# Side-chain requirements of a minibinder for a Clostridium bacteriophage head-tail adaptor

The target was a bacteriophage head-tail adaptor from Clostridium, possibly a single domain of it: MDLNTRIDFIIEKNITDEDGFDISTKEVVYSCWANRKVLSASKEFLSSGTDNYKEVVSFGVRYCPFTSELDSLSYKIKHKGKTYNIIQVDDTSKDFIYFKGENVNGQ

The starting design was a 67-residue minibinder: PLSEQEKDEITWSAYRYIFSKKDKGELTEEDIEELVNYLKQIFSPEQVRGIKRLFYLALKKQKERQQ

Computed backbone of the complex, before any changes:
């Protein structure tokens, strides 16, 4: 498997600033090389006339005990400015672990 | 100066060490702080903060299993 692109595993935290506004912070906890494979990309038209675009990608990384313990509810993957929600983890191989990530509207 | 790949190997090895100790129930705060002090010589403060957070997550998971 060709690990030729960089990804970051991030934790998003919601904090309240001194003015009482809720803000989201993103903290990188691990960075590595990955294999990125687009699994699907779809476009939906919402009743409001707004487009909704979803991209599902598989990120394969070298197996590490740390990566197998990432809680998909707590961590996201950042790649080239896009944030992916982890929707599935395949850790059945001893050599690689695969994260299925979903990105909405290129955000 | 270390290459990006050399730095990746250091972080991978550090995580492997910490999580191996966690799985054995042997991880201590002293283990974490000693490794963090070493990593401060290699990585930026921002990077060390993220790495340290994950080390302490491992310690938290160890404590939860021991309860």
């Amino acid at each position: 498997m060709d690990l030729n692109t960089r990804i970051d595993f991030i934790i998003e935290k919601n904090i309240t600033d001194e003015d009482g506004f809720d803000i989201s912070t993103k903290e990188v906890v691990y960075s590595c090389w990955a294999n990125r494979k687009v699994l699907s990309a779809s476009k939906e038209f919402l009743s409001s006339g707004t487009d909704n675009y979803k991209e599902v990608v598989s990120f394969g990384v070298r197996y590490c005990p740390f990566t197998s313990e990432l809680d998909s509810l707590s961590y996201k993957i950042k790649h080239k400015g896009k944030t992916y929600n982890i929707i599935q983890v395949d850790d059945t191989s001893k050599d690689f672990i695969y994260f299925k990530g979903e990105n909405v509207n290129g955000q | 100066p270390l290459s990006e790949q050399e730095k990746d190997e250091i972080t991978w090895s550090a995580y492997r060490y910490i999580f191996s100790k966690k799985d054995k129930g042997e991880l201590t705060e002293e283990d974490i702080e000693e490794l963090v002090n070493y990593l401060k010589q290699i990585f930026s403060p921002e990077q060390v903060r993220g790495i340290k957070r994950l080390f302490y997550l491992a310690l938290k998971k160890q404590k939860e299993r021991q309860q």

The site combined target strand residues, including Arg6, Ile11 and Glu27 to Tyr30, with a short helix bearing Pro65, Phe66 and Glu69. From binder helix 1, Asp8 paired with target Arg6, while Trp12, Tyr15 and Phe19 lay against the short helix and its surroundings. Binder helix 3 reached from target Glu27 to Glu69.

Structures and binding outcomes alike were predicted, and nothing was measured. Each design was compared with its parent sequence, the best obtained up to that point.

## 1. Arg53Lys/Leu54Phe/Leu57Asp

The helix 3 design Arg53Lys/Leu54Phe/Leu57Asp ranked about level with the starting sequence, which remained the parent. Lys53 kept the salt bridge to target Glu27 but exchanged packing against Ile11 and Lys13 for a hydrogen bond to Thr25. Phe54 met target Val29 and Leu70 instead of Phe66, and Asp57 hydrogen-bonded to target Tyr75, which leucine had only grazed. These gains and losses may have cancelled.

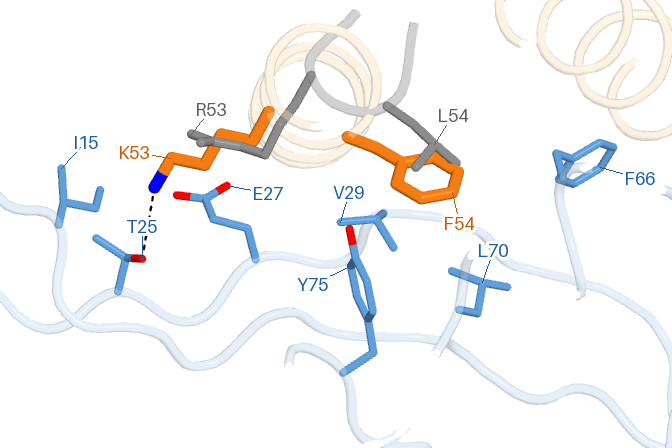
Arg53Lys and Leu54Phe near target Thr25, Glu27, Val29, Leu70 and Tyr75, with old side chains gray, new ones orange and target residues blue. Each close-up shows one of several predicted models, with close polar atoms joined by dashes; the text counts only contacts that most of the models share.

## 2. Leu54Val

Leu54Val increased predicted affinity greatly, and this design became the parent sequence. Leucine had rested against target Phe66 and Tyr75, whereas valine sat on Val29 and Leu70. On helix 1, Trp12 gained target Tyr30 and Pro65, Tyr15 also reached Pro65, and binder Glu9 and Trp12 both left target Arg62. The shorter, branched side chain may have allowed both helices to settle more favorably.

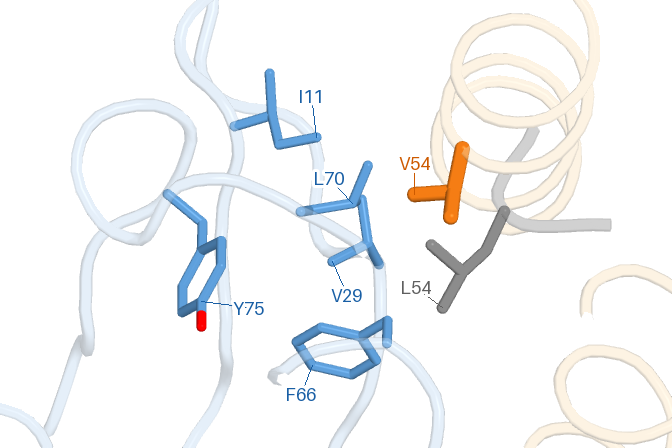
Leu54Val among target Val29, Phe66, Leu70 and Tyr75.

## 3. Asp8Tyr/Arg53Gly

Asp8Tyr/Arg53Gly scored far below the parent sequence, and no reliable complex was predicted. Asp8 had formed a salt bridge with target Arg6, and Arg53 had lain against target Ile11 and Lys13. Tyrosine removed a complementary charge, while glycine removed a side chain and probably destabilized helix 3. Either mutation could have been responsible.

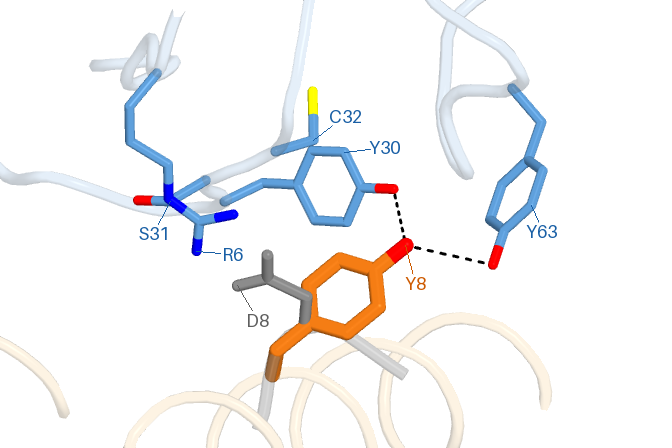
Asp8Tyr beside target Arg6, Tyr30 and Cys32.

## 4. Val54Arg

With Val54Arg alone, predicted affinity decreased sharply. The binder could no longer be placed with confidence. Valine had occupied the hydrophobic patch formed by target Val29 and Leu70, where a long, charged side chain would probably be both crowded and costly to strip of water.

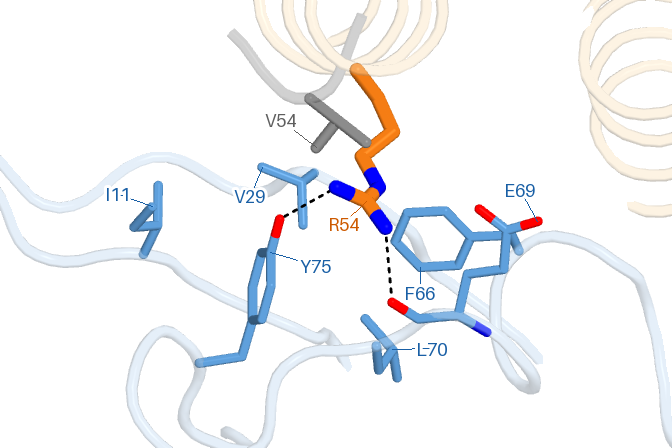
Val54Arg with target Val29, Phe66, Glu69 and Leu70.

## 5. Lys61Arg

Lys61Arg left the ranking essentially unchanged and was not retained. Both side chains, late in helix 3, donated a hydrogen bond to the backbone of target Glu69, suggesting that either long, basic residue could serve. An added contact between binder Ile51 and target Val29 brought no evident advantage.

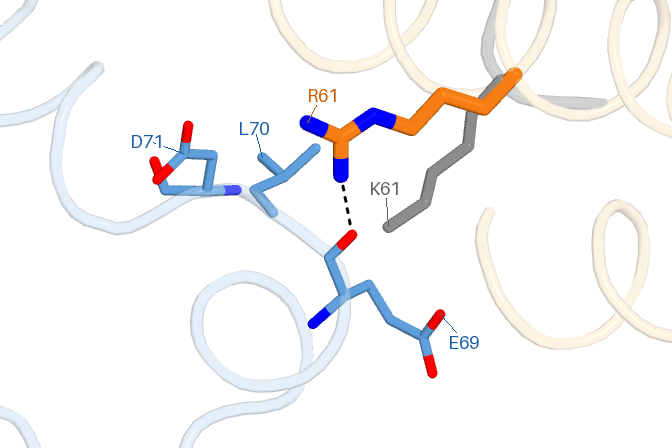
Lys61Arg next to target Glu69, Leu70 and Asp71.

## 6. Gly50Asn

The Gly50Asn design ranked far lower than its parent and gave no dependable binding geometry. Gly50, in helix 3, had only brushed target Glu27, Val28 and Val29. Its value probably lay in leaving room for the helix to approach this strand, an approach that asparagine could obstruct.

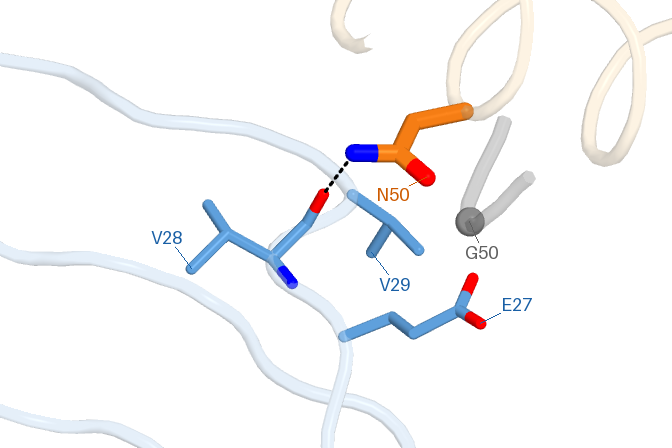
Gly50Asn opposite target Glu27, Val28 and Val29.

## 7. Glu4Met/Phe19Arg/Val54Ala

A large decrease in predicted affinity followed Glu4Met/Phe19Arg/Val54Ala. In the parent, Glu4 had contacted target Arg6, Phe19 had covered target Pro65, Phe66 and Glu69, and Val54 had met target Val29 and Leu70. Reduced hydrophobic packing on both helices was a plausible cause, but the new complex was too uncertain to interpret, and no mutation was isolated.

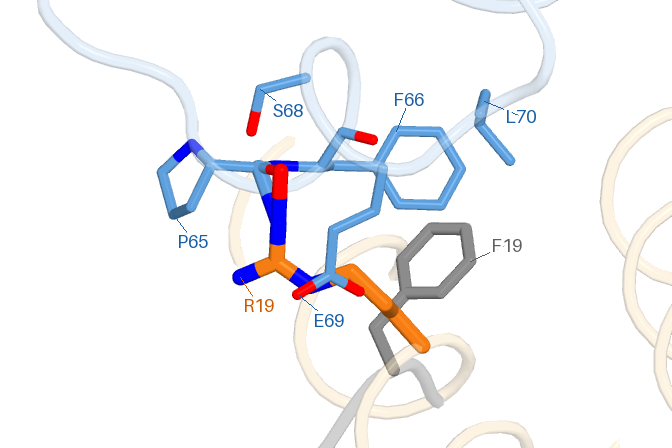
Phe19Arg near target Pro65, Phe66 and Glu69.

## 8. Glu4Thr/Phe19His/Arg53His

Glu4Thr/Phe19His/Arg53His scored above the parent sequence and replaced it. His19 gave up the contacts of phenylalanine with target Pro65 and Phe66, lying against Ser68 and Glu69 and hydrogen-bonding to the latter. His53 retained target Ile11 but not Lys13, and Thr4 scarcely reached target Arg6.

Elsewhere, binder Gln47 and Val54 gained contacts with target Val28 and Glu69, respectively, and binder Asp23 no longer lay near the like charge of Glu69. A polar ring may have suited this acidic part of the site, although the credit could not be divided among the mutations.

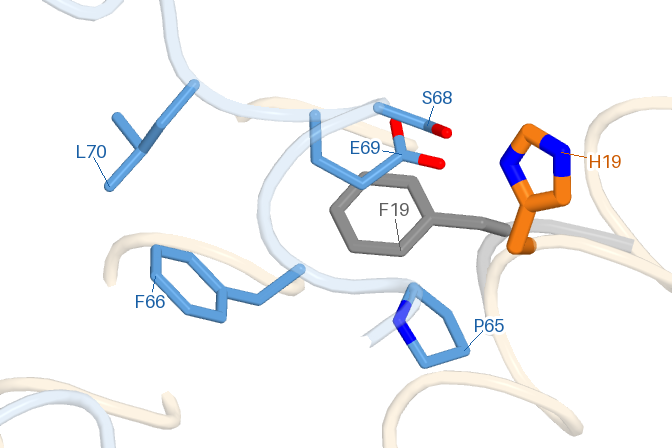
Phe19His with target Pro65, Phe66, Ser68 and Glu69.

## 9. Asp8Asn

Asp8Asn ranked far below the new parent, leaving the binder without a credible placement. Asparagine is nearly the size of aspartate and can still form hydrogen bonds, but it is neutral. This single mutation therefore suggested that the charge pairing between binder Asp8 and target Arg6 was what mattered.

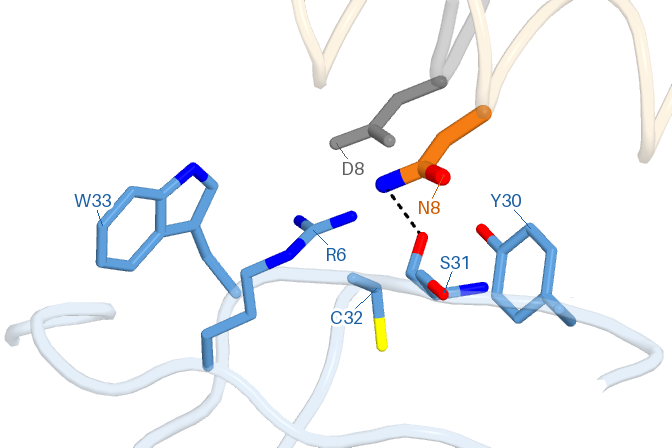
Asp8Asn beside target Arg6, Ser31 and Trp33.

## 10. Ala14Ser/His19Tyr/Lys60Glu

Predicted affinity decreased steeply for Ala14Ser/His19Tyr/Lys60Glu. Tyr19 packed much as phenylalanine had, against target Pro65, Phe66 and Glu69, without the hydrogen bond made by histidine. Binder Asp23 again approached target Glu69, and binder Trp12 and Tyr15 lost target Pro65. The return of the salt bridge from binder Glu9 to target Arg62 did not compensate. Positions 14 and 60 made no consistent target contact before or after, but could have affected helix stability.

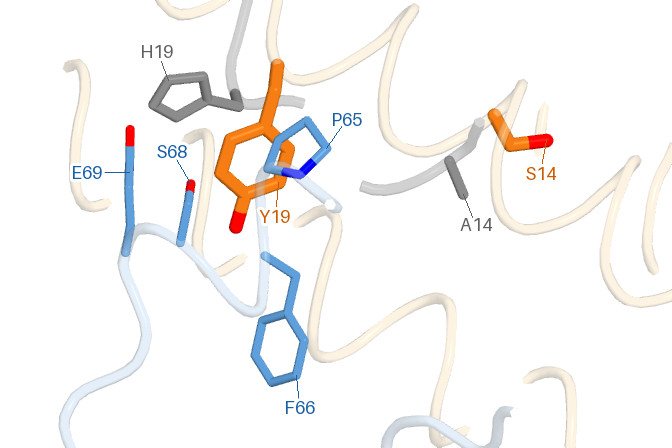
His19Tyr and Ala14Ser, with target Pro65, Phe66, Ser68 and Glu69.

## 11. Trp12Phe/Glu46Lys/Ile51Leu

Trp12Phe/Glu46Lys/Ile51Leu scored far below the parent sequence. Trp12 had hydrogen-bonded to the backbone of target Tyr63 and rested on Cys64 and Pro65. Phe12, lacking the indole NH, simply lay against target Arg62 and Cys64. Lys46 lost the light contact of glutamate with the target strand, Leu51 only skimmed target Val29, and binder His19 lost its hydrogen bond to target Glu69. The penalty may thus have been spread across both helices.

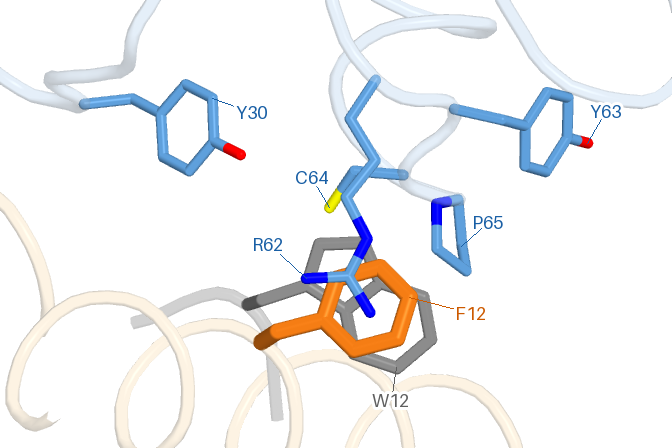
Trp12Phe among target Arg62, Tyr63, Cys64 and Pro65.

## 12. Asp8Gln/Glu46Lys

The Asp8Gln/Glu46Lys design ranked much lower than its parent, with no trustworthy model of the complex. Glutamine could not reproduce the salt bridge to target Arg6, so the result agreed with Asp8Asn. Charge reversal at binder position 46, previously just within reach of target Lys26, Glu27 and Val28, may also have contributed.

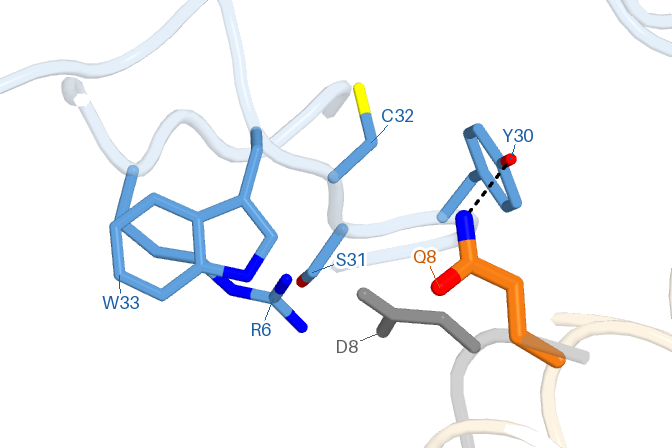
Asp8Gln near target Arg6, Cys32 and Trp33.

## 13. Ile51Thr

Ile51Thr produced a large decrease in predicted affinity. Threonine still contacted target Val29, as isoleucine had, but hydrogen bonds from binder Trp12 and Lys61 to the backbones of target Tyr63 and Glu69 disappeared. Binder His53 and Leu57 newly met target Leu73. The smaller, more polar residue may have shifted how the binder sat on the site.

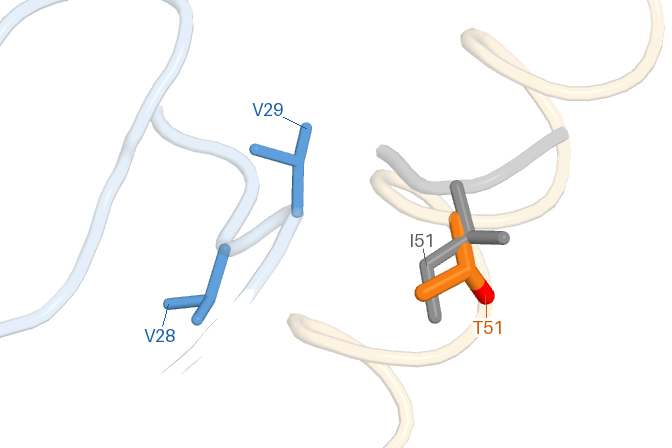
Ile51Thr beside target Val28 and Val29.

## 14. Tyr15Asp/Arg16Asp/His53Gly

Tyr15Asp/Arg16Asp/His53Gly scored far below its parent, and its bound arrangement was uncertain. Tyr15 had hydrogen-bonded to the backbone of target Val29 while nestling among Val29, Tyr30, Pro65 and Phe66, a largely nonpolar setting ill suited to aspartate. Arg16 had lightly touched target Pro65, and His53 had contacted target Ile11. Loss of the tyrosine was a likely, though unisolated, contributor.

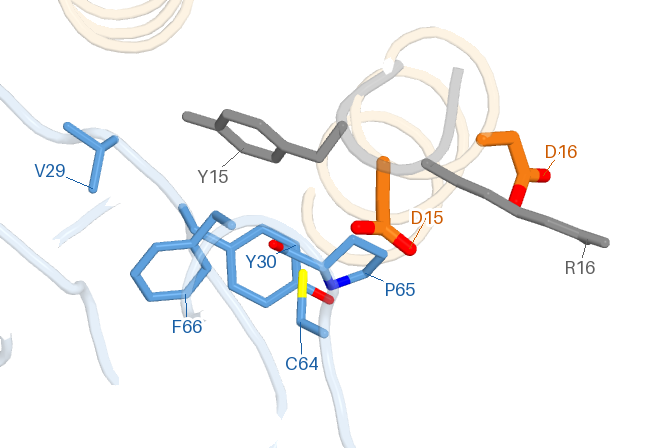
Tyr15Asp and Arg16Asp, superimposed on the parent's pose, with target Val29, Tyr30, Pro65 and Phe66.

## 15. Thr11Ser/Ile51Thr

Thr11Ser/Ile51Thr ranked higher than the parent sequence and was carried forward. On helix 1, Ser11 kept the contact that threonine had made with target Tyr30, while Thr51 made only glancing contact with target Val28 and Val29. Because Ile51Thr alone had scored far below the same parent, Thr11Ser accounted for the reversal in that background, although it was never tested by itself. The backbone hydrogen bonds lost in design 13 survived here, but the local contacts did not explain why.

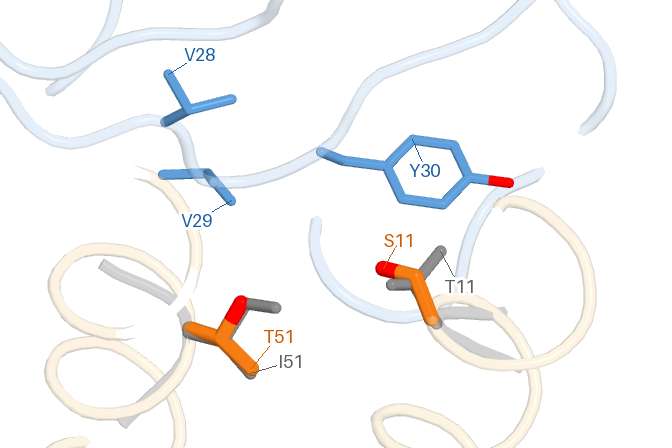
Thr11Ser and Ile51Thr with target Val28, Val29 and Tyr30.

## 16. Arg49Asp/His53Gln/Val54Asn

For Arg49Asp/His53Gln/Val54Asn, predicted affinity decreased greatly, and no convincing complex emerged. Arg49 had hydrogen-bonded to the backbone of target Lys26, His53 had met target Ile11 and hydrogen-bonded to Glu27, and Val54 had rested on target Val29 and Glu69. An aspartate side chain could not donate the first bond, and asparagine probably matched target Val29 poorly, but the individual effects remained unresolved.

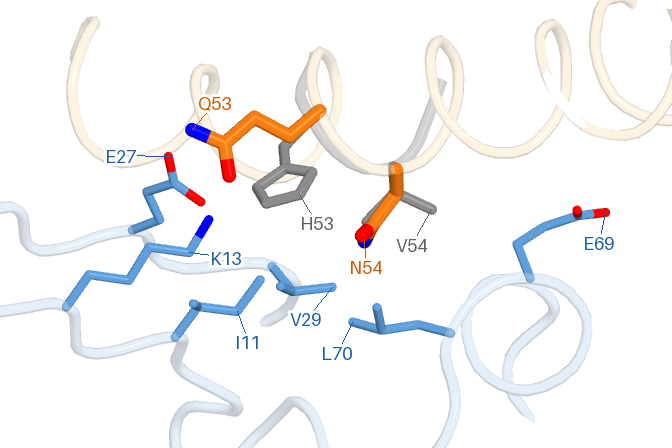
Val54Asn and His53Gln, overlaid on the parent's pose, with target Ile11, Glu27, Val29 and Glu69.

## What the predictions favored

Design 15 was the best overall, ranking far higher than the start with a confidently predicted interface. It carried Glu4Thr/Thr11Ser/Phe19His/Ile51Thr/Arg53His/Leu54Val: PLSTQEKDEISWSAYRYIHSKKDKGELTEEDIEELVNYLKQIFSPEQVRGTKHVFYLALKKQKERQQ

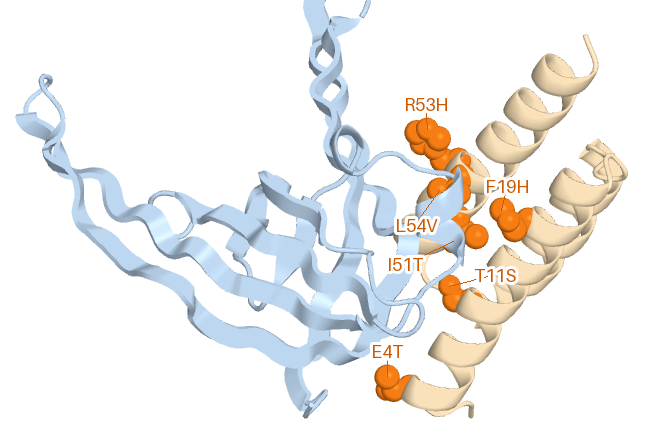
The final complex, with the target pale blue, the binder pale orange and side chains differing from the start as orange spheres.

On binder helix 1, the predictions favored a negative charge at position 8 opposite target Arg6, together with Trp12 and Tyr15, aromatic residues that combined packing with hydrogen bonds to the target backbone. Target Glu69 was met by hydrogen-bond donors and positive charges from binder His19, Lys22 and Lys61, with arginine serving about equally at 61.

On helix 3, they favored glycine at 50 and a compact hydrophobic valine at 54, against target Val29. Binder Glu46, Gln47, Arg49 and His53 engaged target Lys26 to Val28, while Thr51 was favored only alongside Ser11.

The clearest changes to avoid, each isolated by a single mutation, were neutralizing Asp8, enlarging Gly50 to asparagine, placing arginine at 54 and introducing Thr51 alone. Replacing Trp12 or Tyr15, or placing glycine at 53, was also disfavored, although only in combination with other mutations.